Mutations in a minibinder against a plant O-methyltransferase dimerisation domain

The target is a plant O-methyltransferase dimerisation domain-containing protein from Pentapetalae.

Target sequence: MELINEESASELLQAQTHVWNHIFNFINSMTLKCAVQLGIPDVIHKHGKPMTLSELVSSLPIHPSKTQYVHRLMRVLVHSGFFSQQNLDGVHSQDQAYFLTPIHSSPSQG

Starting binder sequence: DEELERLIDEAIEILEEQGGDNDWDREALEILKEIKRMEPGNLSSEQKEAVSDLIALVFIIDDLEEARDADQ

In silico complex, binder last:
């Protein structure tokens, strides 16, 4: 009984690990696709300066009540290196601001 | 956990209304149904964060589609 349970638990753990790795990869890909569909790279590029979350959400075709979800999306993109965050200056900042990470901002070629 | 389960159900409903027009919506729906079968209370912190990320994406995409339809 216990040996059977240990084998089944190991097989289930391996299967769950495979499923979750797929889920994590899917979320990363979907997040980038969503950002492009929202126009986030273009909006930030046009802004010409680091852009706060409030400014970004105001420029997107989404309801302002969804700001918390945009924040979560941006956290994933910053973690993956597509965008960067920093304070607007070294003296005082009300919000952190986003800008395109140069490595990701030039995937296109002429 | 009860809030996460409610949000999973809401995201599933949104994706089912879209009818699976693209592979991403279909895959997101399949993933959320699988997570629901796993019982969200058993998920690790990392797994719960991932589920919350996916739910946020579904809600944002739903808003985007509604905004585009209104412009047409």

All structures and binding effects here are computed rather than measured, and may be mistaken.

Should the binder mutation N22P be made, recognition of the target is predicted to continue unaltered. N22 lies in a loop and only grazes target K33, so little is given up when proline makes no lasting contact. The starting design remains the running best.

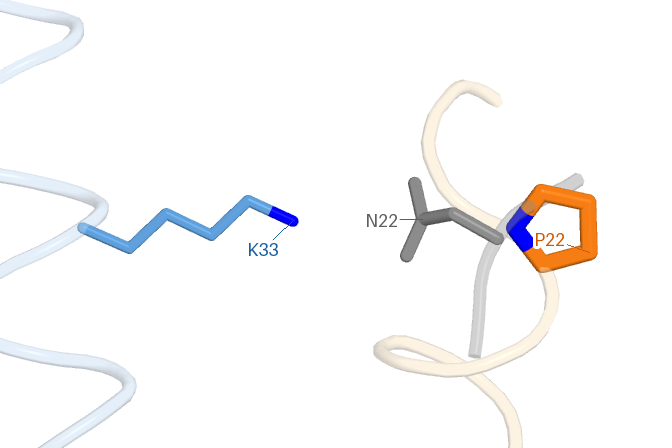
N22P near target K33, with the old side chain gray, the new one orange and target residues blue. Each close-up shows one of several predicted models, with close polar atoms joined by dashes; the discussion ignores those that don't recur across predictions.

With D53E, L54M and F59M, all in helix 3, predicted association deteriorates sharply. E53 keeps the salt bridge to target R72 but leaves V76, M54 adds target I23 to its neighbours, and M59 abandons target K66 and Y69. The binder shifts, pulling its I35 and M38 off target W20. No single mutation can be blamed, and none is kept.

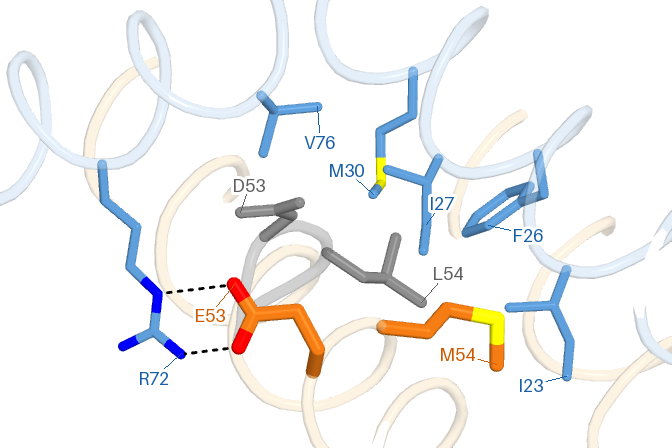
L54M and D53E with target I23, F26, I27, M30, R72 and V76.

The complex between the target and the A28F/F59H/D63E variant is predicted to be tighter than that of the running best. In helix 2, F28 extends from target F26 to M30, plausibly covering more nonpolar surface than alanine. H59 retains target Y69 but not K66. E63 keeps the hydrogen bond to the target H63 backbone and adds packing on I62, while losing the K66 salt bridge. Their separate contributions are unresolved, and all three are carried forward.

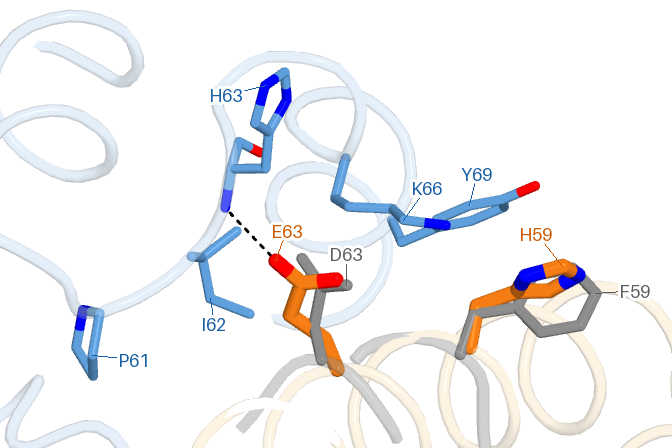
D63E and F59H with target P61, I62, H63, K66 and Y69.

Variant E27D/L43P/D53N is annotated as affinity-preserving in the prediction. D27 still rests on target F26, loop residue P43 leaves target W20, and N53 replaces the salt bridge to target R72 with a hydrogen bond. A neutral partner for this arginine thus seems acceptable. The running best stands.

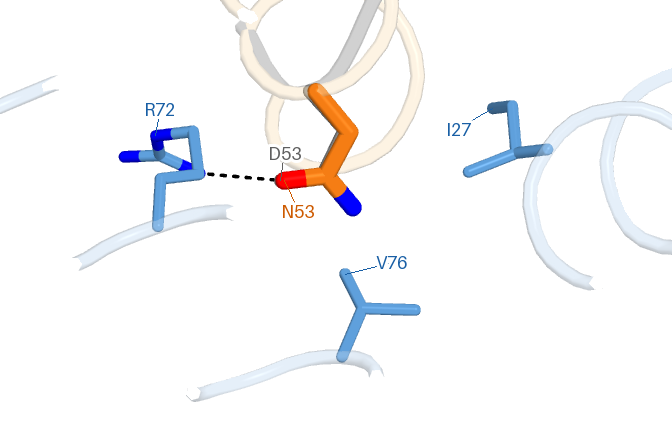
D53N with target I27, R72 and V76.

Should E46F be made, recognition is expected to stay much the same. Both side chains lie against target F24 from helix 3, and pairing the aromatic rings adds no new partner. E46 is retained.

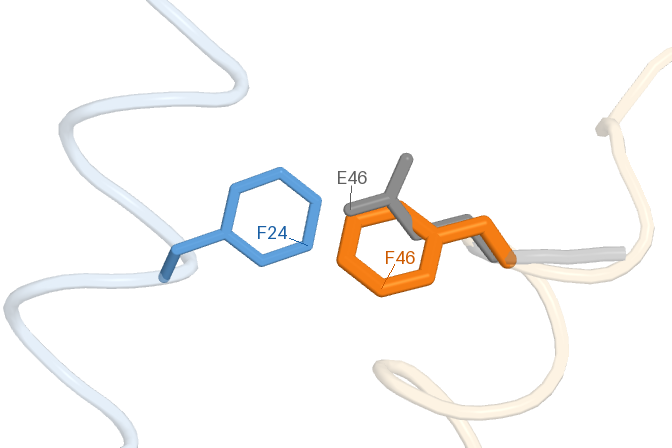
E46F beside target F24.

With E49D, modelled association seems to hold. The shorter acid in helix 3 keeps the salt bridge and backbone hydrogen bond to target R72 and also pairs with R75. The extra ion pair brings no evident benefit, perhaps because water competes for these charges, and the mutation is set aside.

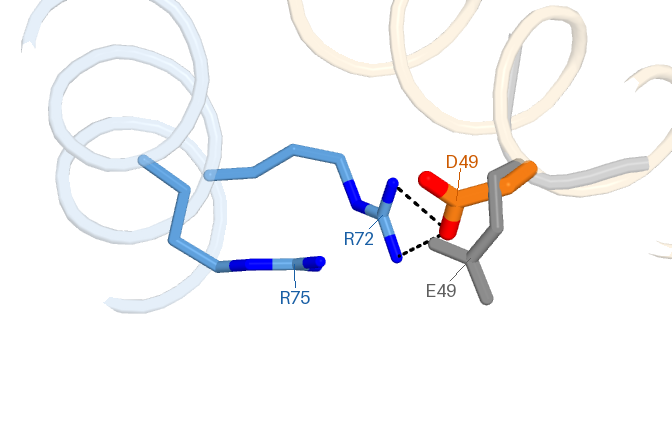
E49D with target R72 and R75.

The I31L/S45P/S52K variant is computed to bind about as tightly as the running best. L31 covers target I23 and F26 as isoleucine does, position 45 stays clear of the target, and K52 lies along target R72 as serine does. These positions keep their partners, and the running best is unchanged.

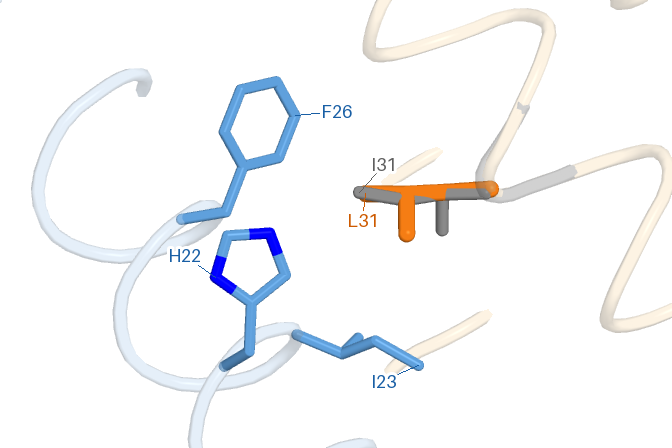
I31L with target H22, I23 and F26.

Variant A56I is predicted to be affinity-lowering. In helix 3, alanine fits against target Y69 and R72, whereas isoleucine touches only Y69. Binder S52 also loses target R72, and binder D53 loses target V76. The branched side chain probably holds the helix away from this surface, so alanine stays.

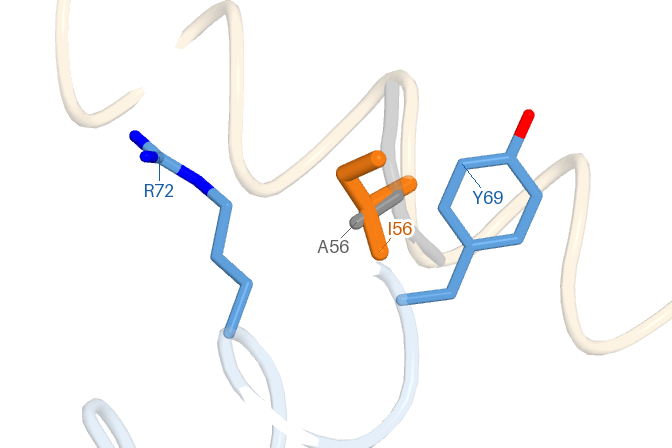
A56I with target Y69 and R72.

Should F28L, I35H and D53N be made together, predicted recognition is essentially unchanged. L28 preserves packing on target F26 and M30, and N53 again hydrogen-bonds to target R72. I35 packs against target W20 and I23, but the more polar histidine merely brushes W20. Gains and losses could be cancelling, and the set is not adopted.

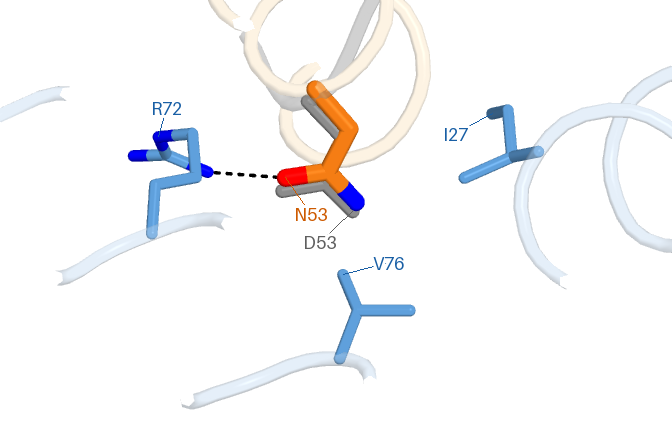
D53N beside target I27, R72 and V76.

With S52K, H59F and L64I, association seems to hold in the model. K52 brings a like charge near target R72, while F59 and I64 keep target Y69 and L38, respectively. Binder E63 gains a salt bridge to target K66. Restoring phenylalanine at 59 has no evident cost in this combination, but the running best stays.

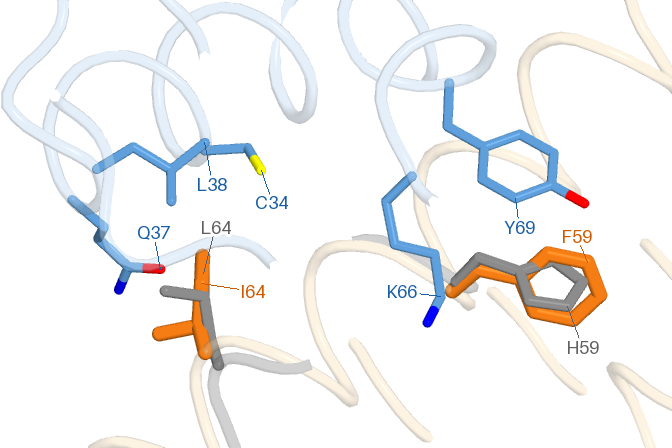
L64I and H59F with target C34, Q37, L38, K66 and Y69.

The complex with the E63Q variant is expected to be as tight as that of the running best. The amide reproduces both the packing on target I62 and K66 and the hydrogen bond to the H63 backbone. Reach and hydrogen bonding therefore appear to matter more than charge. E63 remains.

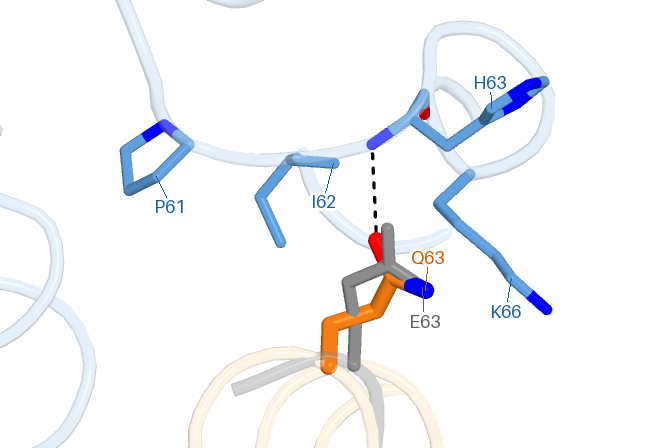
E63Q with target P61, I62, H63 and K66.

Variant E49Q/A50K/L57I is annotated as lowering the predicted affinity. Q49 gives up the salt bridge and backbone hydrogen bond to target R72. K50 places a charged side chain by the nonpolar target F24 and I27, and I57 keeps target I27, M30 and T31 but loses C34. Any of these could contribute, and all are dropped.

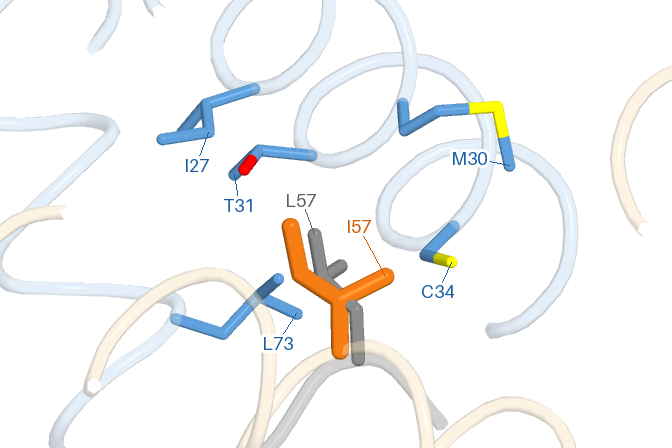
L57I with target I27, M30, T31, C34 and L73.

Should L43I, D53E and H59N be made, recognition is predicted to deteriorate. I43 scarcely reaches target W20, while N59 still meets target Y69. E53 hydrogen-bonds to target T31 and no longer forms the R72 salt bridge. Glutamate at 53 has now appeared in two poorer mutants, suggesting that it may be too long, although neither isolates it. The mutant is discarded.

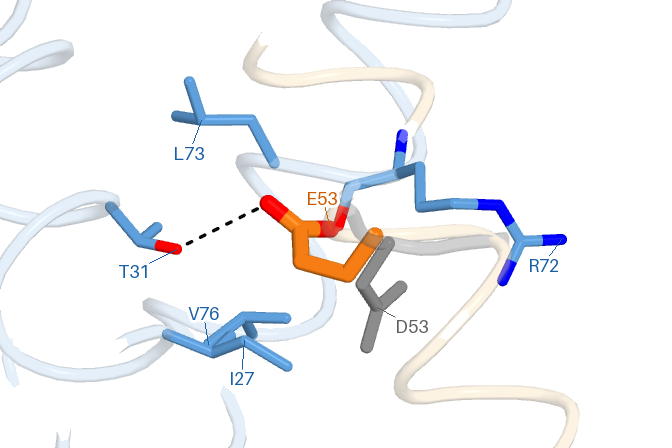
D53E with target I27, T31, R72, L73 and V76.

With M38L, computed association is about the same. Methionine reaches from a binder loop onto target W20, which leucine only skims. This contact seems dispensable, possibly because other binder residues also cover the tryptophan. M38 is kept.

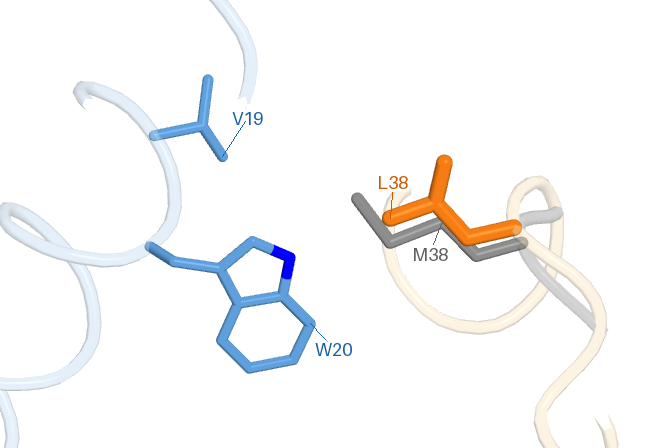
M38L near target V19 and W20.

The F28Y/A50V/L57R variant is predicted to bind less tightly than the running best. Y28 keeps target F26 and M30, while V50 trades target F24 for W20. R57 hydrogen-bonds to target T31 and reaches L73, but leaves M30. Placing a charge in this largely nonpolar patch is a plausible cost, though the other mutations may share the blame. None is carried forward.

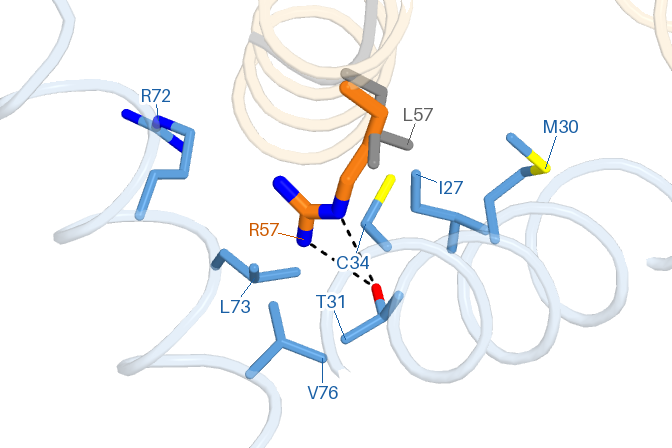
L57R with target I27, M30, T31, C34, R72, L73 and V76.

Variant L54Y/A56D/E63F is annotated as strongly affinity-lowering in the prediction. The binder cannot be placed reliably, so the new contacts are unknown. Tyrosine may crowd target F26 and I27, aspartate adds bulk and charge where alanine sits close to target Y69, and phenylalanine cannot supply a side-chain hydrogen bond to target H63. The running best stands.

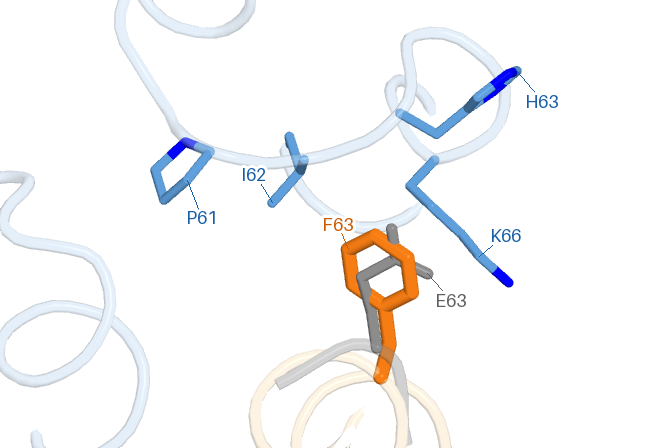
E63F with target P61, I62, H63 and K66.

Should F28L be made alone, recognition is predicted to improve. Leucine touches the same target F26 and M30 as phenylalanine. Elsewhere, binder W24 regains target S29 and K33 and binder H59 hydrogen-bonds to target Y69, although binder L57 and I61 lose target I27 and C34, respectively. The smaller side chain may let helix 2 settle better, a benefit that I35H or D53N could have masked earlier. This mutant becomes the running best.

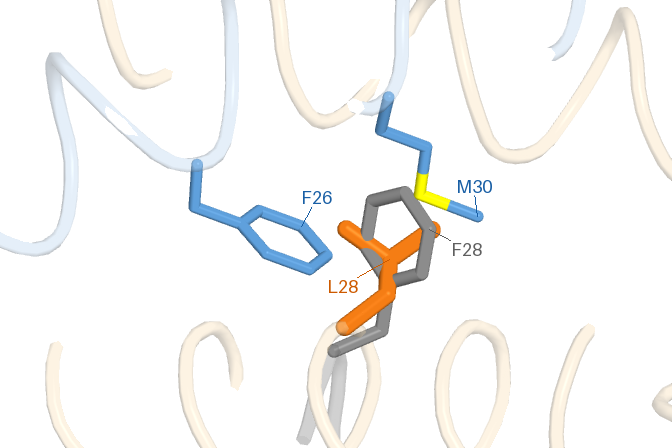
F28L with target F26 and M30.

With W24D, I31L and E49D, predicted association seems to hold. In helix 2, W24 spreads over target F26, S29, M30 and K33, whereas aspartate keeps M30 and forms a salt bridge to K33, perhaps offsetting the lost packing. L31 retains target I23 and F26. D49 pairs with target R72 alone, where E49 in this background also reaches R75. The mutant is not adopted.

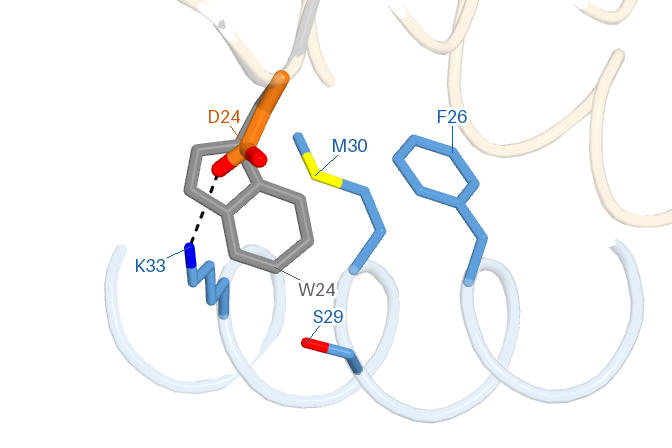
W24D with target F26, S29, M30 and K33.

The best design overall carries A28L, F59H and D63E. It is predicted to bind far better than the starting design, with a confidently modelled interface.

Final binder sequence: DEELERLIDEAIEILEEQGGDNDWDRELLEILKEIKRMEPGNLSSEQKEAVSDLIALVHIIDELEEARDADQ

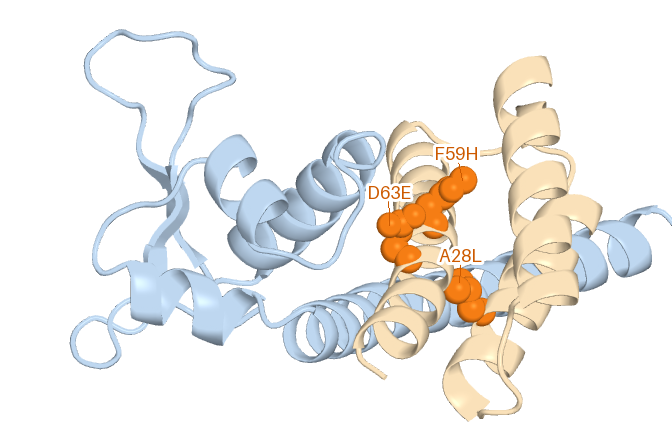
The final complex, with the target pale blue, the binder pale orange and side chains that differ from the start as orange spheres.

The predictions favor a binder that covers the target's nonpolar helical surface with closely fitting side chains. In helix 2, leucine at 28 suits target F26 and M30 better than phenylalanine, and either isoleucine or leucine serves at 31. In helix 3, binder L54, L57 and I60 together cover target F26, I27, M30, C34, L38 and L73, while alanine at 56 allows a close approach to target Y69 and R72.

Around this core, the predictions favor an acid at binder 49 and aspartate or asparagine at 53 for target R72. They favor glutamate or glutamine at 63 for the target H63 backbone, and histidine or phenylalanine at 59 for target Y69. Binder positions 22, 24, 38, 45, 46 and 52 tolerate the substitutions tried.

The clearest thing to avoid is bulk at binder 56. Glutamate at 53, larger residues at 50 and replacement of the leucines at 54 or 57 also appear unfavorable, though that evidence comes only from combined mutations.